The target here is a bacterial FAS1 domain-containing protein, and the binder is a 65-residue helical minibinder. Everything below, poses and binding outcomes alike, comes out of structure prediction; nothing has been measured at the bench.

Target sequence: MKAGKFNTLVAALKATGLDTVLAGKGPFTVFAPTDEAFAKIQKDVDALMKDPKKLAEVLKYHVVPAQAMAADVAKMPKAKTVEGKDITLVAKDGKVMVNSANVVMADVACTNGVIHAIDAVLMPGKK

Starting binder: SEEELEGYSRRELKILLMRLVMFYFALEEMYKRARRSDPFLARILMRQMRRVERNIRAVKRRLAQ

Here is the predicted structure of the unmutated complex.
Amino acid sequence: MKAGKFNTLVAALKATGLDTVLAGKGPFTVFAPTDEAFAKIQKDVDALMKDPKKLAEVLKYHVVPAQAMAADVAKMPKAKTVEGKDITLVAKDGKVMVNSANVVMADVACTNGVIHAIDAVLMPGKK
Amino acid sequence: SEEELEGYSRRELKILLMRLVMFYFALEEMYKRARRSDPFLARILMRQMRRVERNIRAVKRRLAQ
């Protein structure tokens, strides 16, 4: 029971096969909100679950079709998301921000992409 | 599998669903880029996308209970 419960991020990595092998190319970066970040907007989460088109837009806004390691952020002040709109990337004083969200765990490696844990959910068209 | 989902609360299942869908979109974008130029990678990505779709359906079934 206690030992069988896993972090949802690890479960998602295993379920997608991202923790194993993708042979080759086509890098991506996912800005993955923490469980706490989702909890902060539970009413919005519930509303999005009822609106599949808007949910897809929000989730696509967390995906960038390029490898953006924390070290790359200084050279990349904006990145275009799969949703189509840009996110703003800032690296200052050893910290990385995405729009107004803080990266709380950077460069979570996988074979063909990068995952960054962020402390807030990104919303297209909001600051 | 659905057995692995038994320990998750409804809140955790919703978060897992959103994470699976995010990763699906990452795989889908990689697939779109690979399908013309790298058919071997495209096949791998399609297989992974189908795997993720199955997991998404399993989570949705659990949430409907």

The starting design lays its second helix across the target. Phe23 sits in a greasy patch formed by the target's Leu9, Ala12, Leu13, Thr16, Leu18 and Val30. Met18 and Met22 cover another around Phe38 and Leu59. Arg19, between them, pairs with the target's Asp35 and hydrogen-bonds to Thr8 and the backbone of Pro33. Further along, Glu29 and Arg33 lie near Pro65. The third helix adds a lighter edge, where Arg51 and Asn55 hydrogen-bond to the target's backbone around Ala15.

Each design below is compared with the template, meaning the best design so far.

### Design 1: Arg19 to Asp

Arg19 to Asp and binding to the target: the predicted direction is steeply downward, so the template keeps Arg19. That arginine forms a salt bridge with the target's Asp35, hydrogen-bonds to Thr8 and the Pro33 backbone, and packs on Ala12. The aspartate variant gives no pose reliable enough to read contacts from. A likely reason is charge: the substitution puts a negative group where the target already has one.

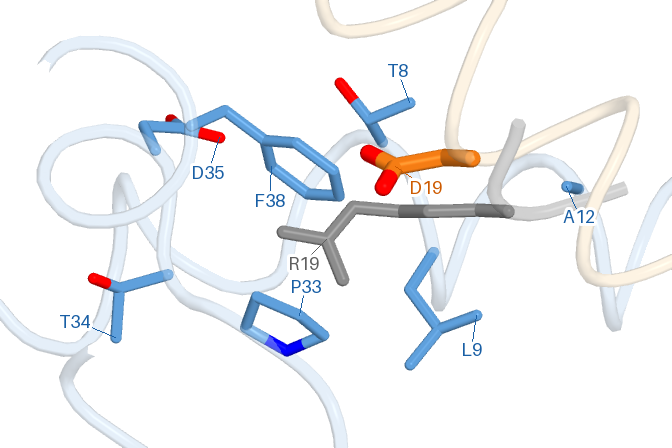
Close-up of Arg19 to Asp, old side chain gray and new one orange, with target residues including Thr8, Pro33 and Asp35 in blue. Here and below, any dashes link polar atoms that lie close in one sampled model; the text counts only contacts that most of the models share.

### Design 2: Arg33 to Leu

The outcome of Arg33 to Leu for engagement of the target is a large predicted loss, and the template is unchanged. Arg33, near the end of helix 2, packs on the target's Pro65 and hydrogen-bonds to its backbone. Leucine can still offer a greasy surface but cannot make that side-chain hydrogen bond, which may be part of the problem. The model settles on no dependable placement, so the new contacts are unknown.

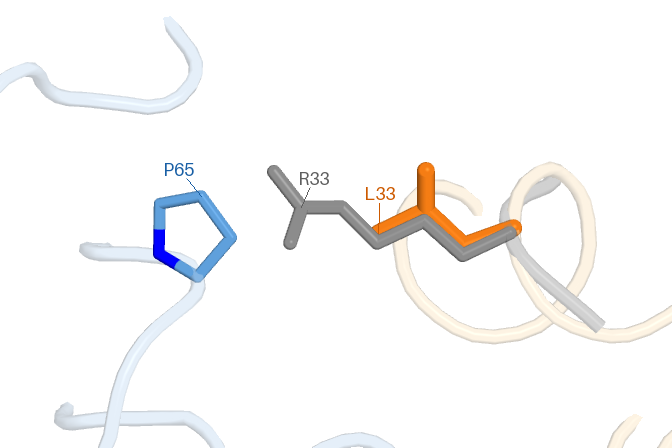
Close-up of Arg33 to Leu, laid onto the earlier design's pose, with the target's Pro65.

### Design 3: Met22 to Tyr

Engagement of the target by the Met22 to Tyr variant wanes badly in the prediction, and Met22 stays. In the template this methionine is buried mid-helix against the target's Pro33, Phe38, Leu59 and His62. Tyrosine brings a rigid ring and a polar hydroxyl, and probably suits this crowded, mostly greasy spot less well than a flexible methionine. Again, the predicted complex is too uncertain to show where the new side chain goes.

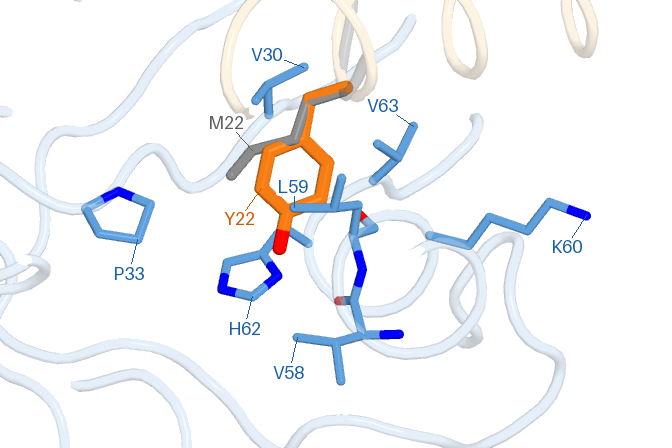
Close-up of Met22 to Tyr, laid onto the earlier design's pose, with target residues including Pro33, Leu59 and His62.

### Design 4: Leu41 to Arg

Leu41 to Arg in the binder, when compared with the template, produces tighter predicted binding, and becomes part of the new template. Leu41 is on helix 3, at the edge of the interface, and has no steady contact with the target. Arg41 packs on the target's Gly24. The longer side chain plausibly helps by reaching a surface that leucine does not.

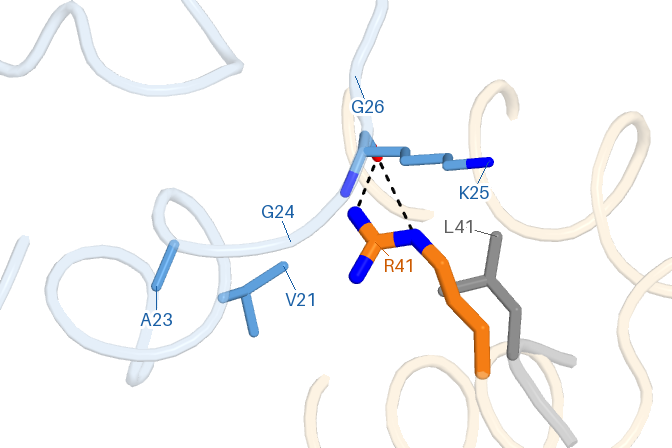
Close-up of Leu41 to Arg, with target residues including Val21, Gly24 and Lys25.

### Design 5: Gln48 to His with Val52 to Ala

In the variant carrying Gln48 to His and Val52 to Ala, recognition of the target is predicted to be better, and both substitutions are carried forward. Both positions are on helix 3. Gln48 packs on the target's Val21; His48 keeps that contact, adds Gly17 and hydrogen-bonds to the backbone of Thr16. Ala52 still packs on Thr16, as Val52 does. The new contacts at His48 may account for the gain, but the two changes arrive together and neither can be credited alone.

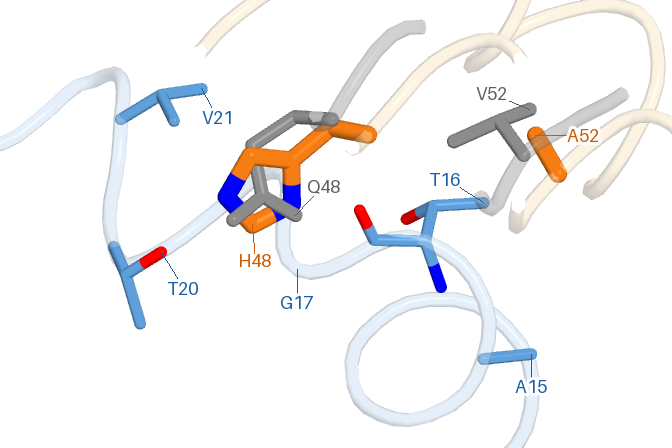
Close-up of Gln48 to His and Val52 to Ala, with target residues including Thr16, Gly17 and Val21.

### Design 6: Arg19 to Trp

Versus the template, Arg19 to Trp is predicted to bind far worse, so Arg19 remains. Trp19 packs on the target's Leu9, Ala12 and Ala32, but the hydrogen bonds to Thr8 and the Pro33 backbone are gone, as is the salt bridge with Asp35. The inference is that greasy contact alone doesn't pay for the lost polar partners.

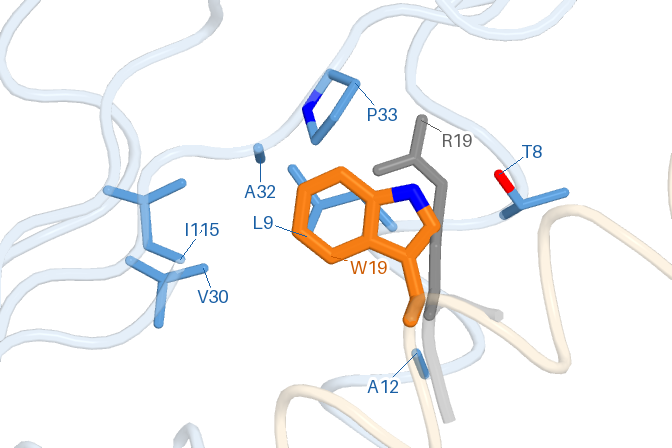
Close-up of Arg19 to Trp, with target residues including Leu9, Ala12 and Ala32.

### Design 7: Met18 to Phe with Arg51 to Gln

Met18 to Phe with Arg51 to Gln, and binding to the target: the predicted direction is downward, and neither substitution is kept. Phe18 still packs on the target's Phe38, Val45 and Leu55, and also touches Met49. Gln51 preserves the hydrogen bonds to the backbone of Lys14 and Ala15. On paper little is lost, so the contacts don't explain the decline, and the pairing hides which change is responsible.

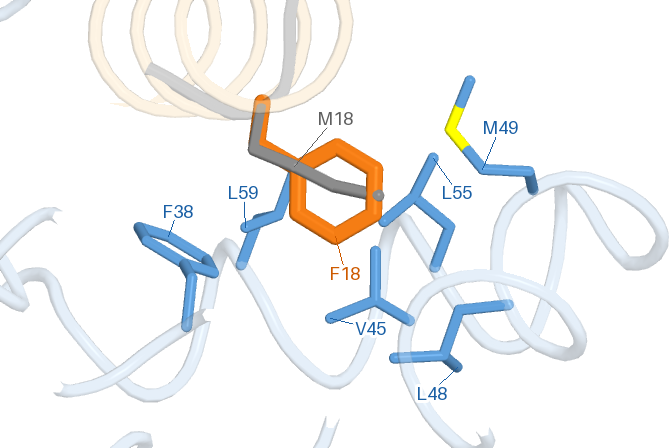
Close-up of Met18 to Phe, with target residues including Phe38, Val45, Met49 and Leu55.

### Design 8: Val21 to Leu

The outcome of Val21 to Leu for engagement of the target is a predicted improvement, and Leu21 joins the template. Position 21 lies on helix 2, where valine packs on the target's Leu59. Leucine packs on the same residue. The extra greasy bulk may fill that contact better, though the list of partners is no longer than before.

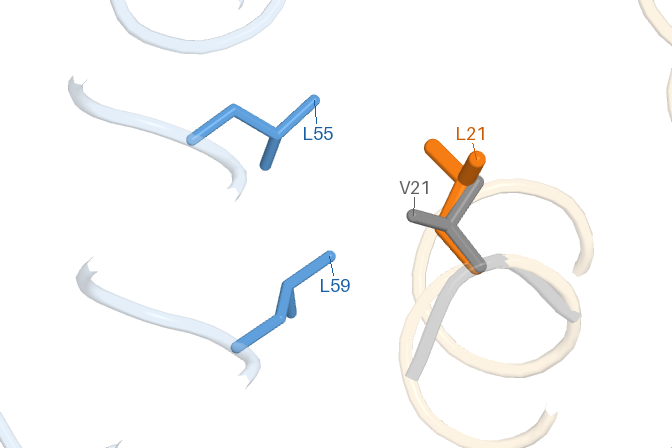
Close-up of Val21 to Leu, with the target's Leu55 and Leu59.

### Design 9: Met18 to Gly

Engagement of the target by the Met18 to Gly variant falls away drastically in the prediction, and the template holds on to Met18. That side chain packs on the target's Phe38, Val45, Met49 and Leu55. Glycine has no side chain to cover any of them, and it also tends to loosen a helix; either effect could contribute. No trustworthy pose comes back.

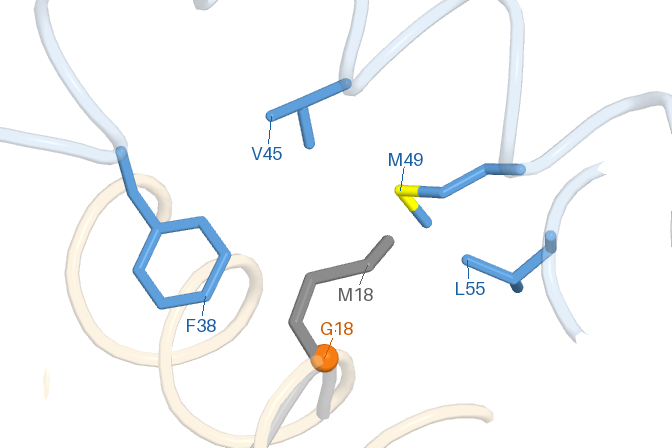
Close-up of Met18 to Gly, laid onto the earlier design's pose, with the target's Phe38, Val45, Met49 and Leu55.

### Design 10: Leu21 to Gly with Glu29 to Arg

Leu21 to Gly with Glu29 to Arg in the binder, when compared with the template, produces far looser predicted binding, and both are dropped. Leu21 packs on the target's Leu59, while Glu29 packs on Phe28 and Val82. Glycine removes the first contact, and arginine reverses the charge at the second position. Either could do harm, but the pair can't be untangled, and the pose is too unsure to help.

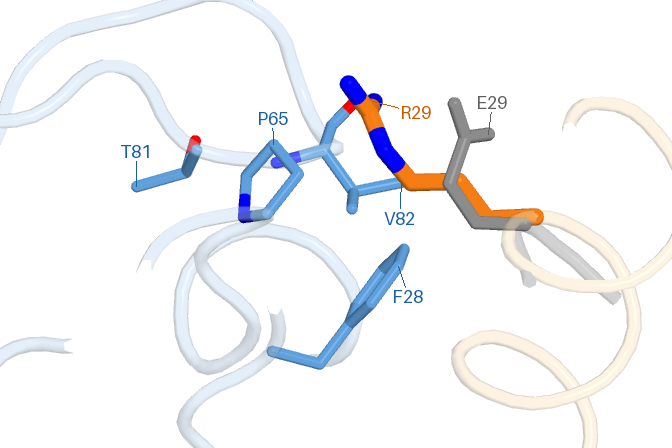
Close-up of Glu29 to Arg, laid onto the earlier design's pose, with target residues including Phe28, Pro65 and Val82.

### Design 11: Glu29 to Gln

In the Glu29 to Gln variant, recognition of the target is predicted to be poorer, and Glu29 stays. Gln29 packs on the same target residues, Phe28 and Val82. Glutamine is close to glutamate in size but lacks its negative charge, so charge may matter here. No positively charged partner shows up among the contacts, however, so that is only a tentative reading.

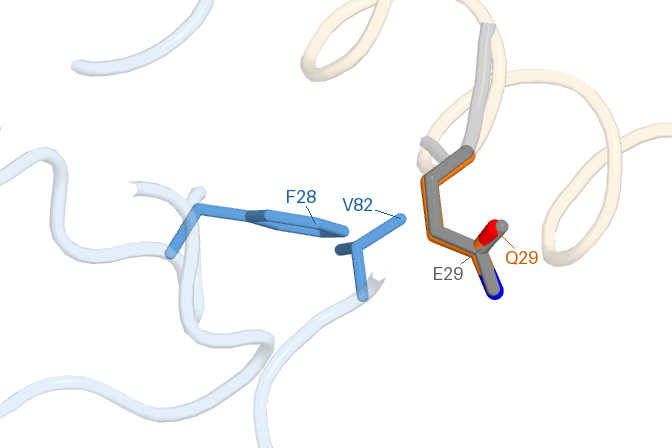
Close-up of Glu29 to Gln, with the target's Phe28 and Val82.

### Design 12: Phe23 to Leu

Versus the template, Phe23 to Leu is predicted to bind worse, and the phenylalanine is retained. Phe23 packs on the target's Leu9, Ala12, Leu13, Thr16, Leu18 and Val30. Leu23 still reaches the middle four but loses Leu9 and Val30. The smaller side chain probably leaves this greasy patch less well filled.

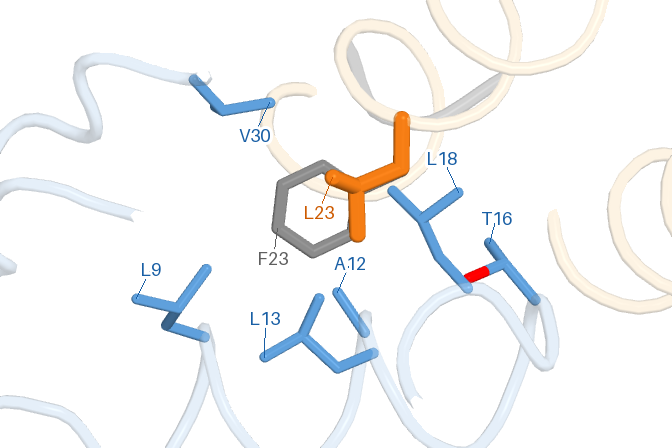
Close-up of Phe23 to Leu, with target residues including Leu9, Leu13, Leu18 and Val30.

### Design 13: Glu29 to Ile

Glu29 to Ile and binding to the target: the predicted direction is sharply downward, and the template is untouched. Ile29 packs on the target's Phe28 and Val82, just as glutamate does, while Arg33 nearby loses its contact with Phe28. Matching greasy with greasy looks sensible here, yet it doesn't help. Loss of the charge is again a possible cause, but the contacts don't settle it.

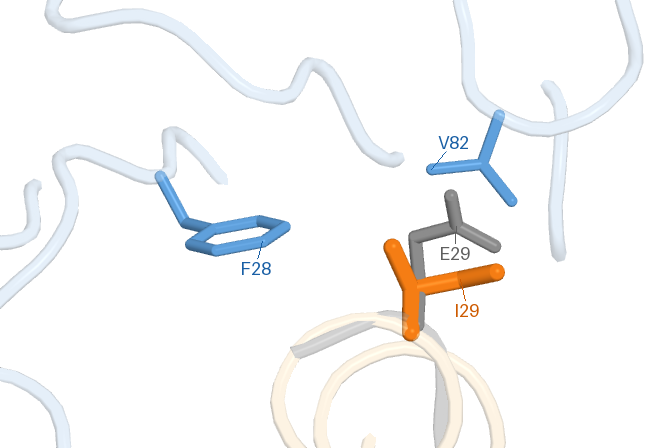
Close-up of Glu29 to Ile, with the target's Phe28 and Val82.

### Design 14: Arg19 to Tyr

The outcome of Arg19 to Tyr for engagement of the target is essentially no predicted change, and the template keeps Arg19. Tyr19 packs on the target's Thr8, Leu9, Ala12, Pro33 and Phe38, and hydrogen-bonds to Asp35 and to the backbone around it. It gives up the salt bridge and the hydrogen bond to Thr8. Unlike tryptophan, it keeps polar links to this strand edge, which may be why it holds level.

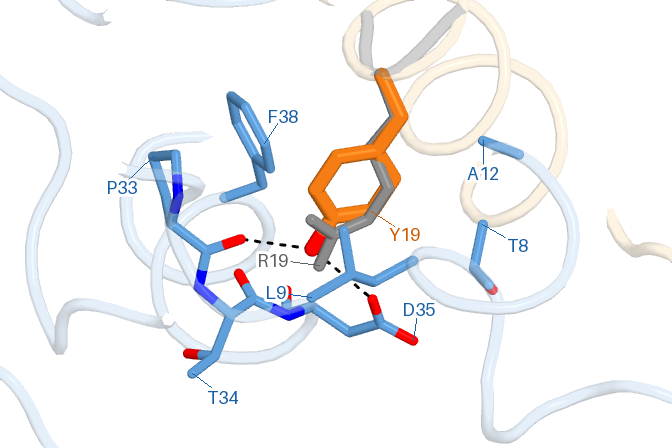
Close-up of Arg19 to Tyr, with target residues including Thr8, Pro33, Asp35 and Phe38.

### Design 15: Arg19 to Lys

Engagement of the target by the Arg19 to Lys variant intensifies in the prediction, and Lys19 enters the template. It keeps the salt bridge with the target's Asp35, the hydrogen bonds to Thr8 and the Pro33 backbone, and the packing on Thr8 and Phe38. Contacts with Leu9 and Ala12 disappear. Retaining the positive charge fits with the site's tolerance, but the contacts don't show why lysine should beat arginine.

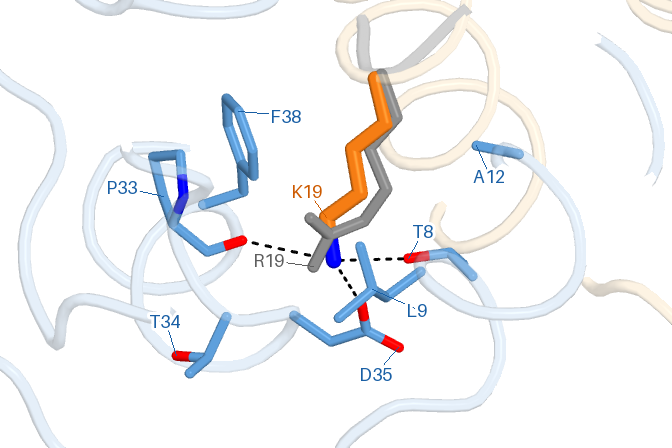
Close-up of Arg19 to Lys, with target residues including Thr8, Pro33, Asp35 and Phe38.

### Design 16: Phe23 to Asp

Phe23 to Asp in the binder, when compared with the template, produces much looser predicted binding, so Phe23 stays. The ring is surrounded by the target's Leu9, Ala12, Leu13, Thr16, Leu18 and Val30. A small, charged side chain has little to gain from such greasy company, which likely explains the collapse. The prediction offers no firm pose for this variant.

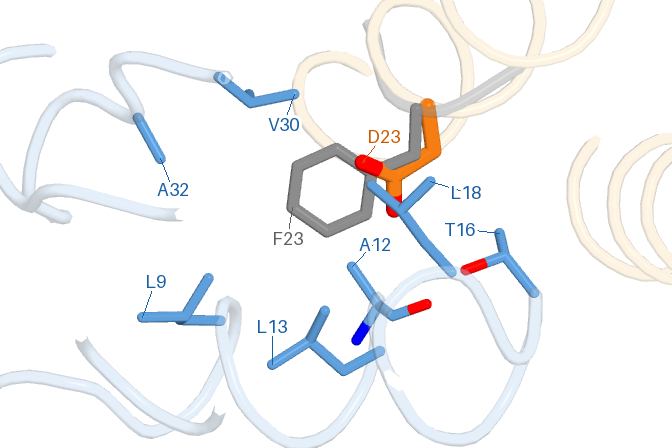
Close-up of Phe23 to Asp, laid onto the earlier design's pose, with target residues including Leu9, Leu13, Leu18 and Val30.

### Design 17: Glu29 to Phe

In the Glu29 to Phe variant, recognition of the target is predicted to be poorer, and Glu29 is kept. Phe29 packs on the target's Pro65 and Val82 rather than Phe28 and Val82, and Arg33 loses its own packing on Pro65. The larger ring may be crowding its neighbour out of that spot.

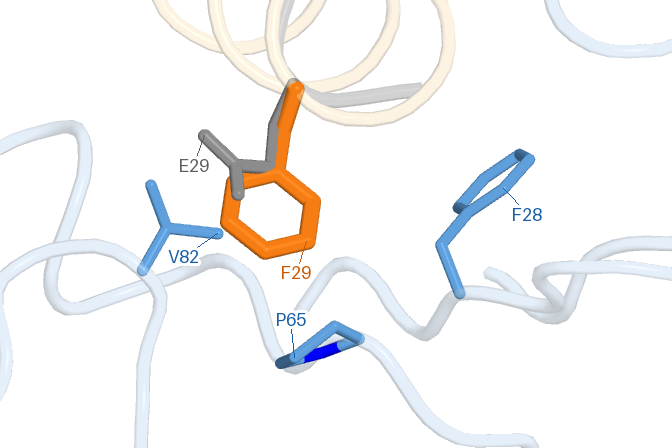
Close-up of Glu29 to Phe, with the target's Phe28, Pro65 and Val82.

### Where it ends up, and what this target wants

The overall best is the design with Arg19 to Lys, Val21 to Leu, Leu41 to Arg, Gln48 to His and Val52 to Ala. It is predicted to bind far better than the starting design.

Final binder: SEEELEGYSRRELKILLMKLLMFYFALEEMYKRARRSDPFRARILMRHMRRAERNIRAVKRRLAQ

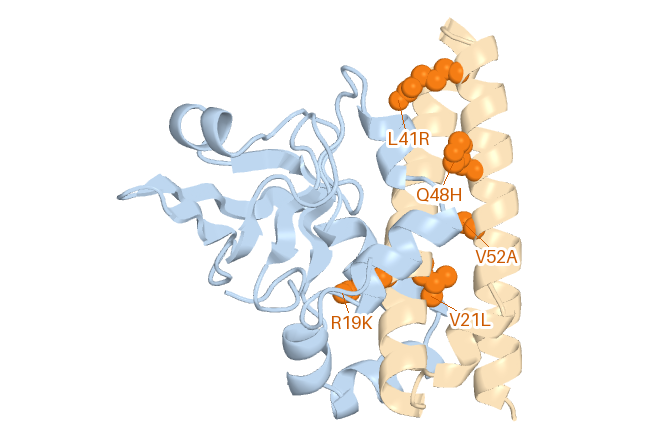
The whole final complex, target pale blue and binder pale orange, with the side chains that differ from the start as orange spheres.

The predictions favor a greasy central helix with a few well-placed polar groups. Position 23 needs a large aromatic side chain for the patch around the target's Leu13 and Leu18: leucine is too little, and aspartate is much worse. Positions 18 and 22 favor methionine against the target's Phe38 and Leu59 region. Glycine at 18 and tyrosine at 22 both cost a lot, while phenylalanine at 18 is tested only alongside another change. Leucine does better than valine at 21, beside Leu59.

Position 19 wants a side chain that can pack and also satisfy the polar surface at Thr8, Pro33 and Asp35. Lysine leads, arginine and tyrosine are about level behind it, and tryptophan and aspartate are best avoided. Position 33 favors arginine over leucine near Pro65.

Position 29 favors glutamate, even though its listed neighbours are greasy. Glutamine, isoleucine and phenylalanine all do worse there; arginine fails too, but only in company with a glycine at 21. The reason remains open.

On helix 3, arginine at 41 is favored over leucine, and histidine at 48 with alanine at 52 is favored as a pair. The broad advice is to fill the greasy patches fully, keep opposite charge facing Asp35, and not assume that a greasy neighbour calls for a greasy substitution.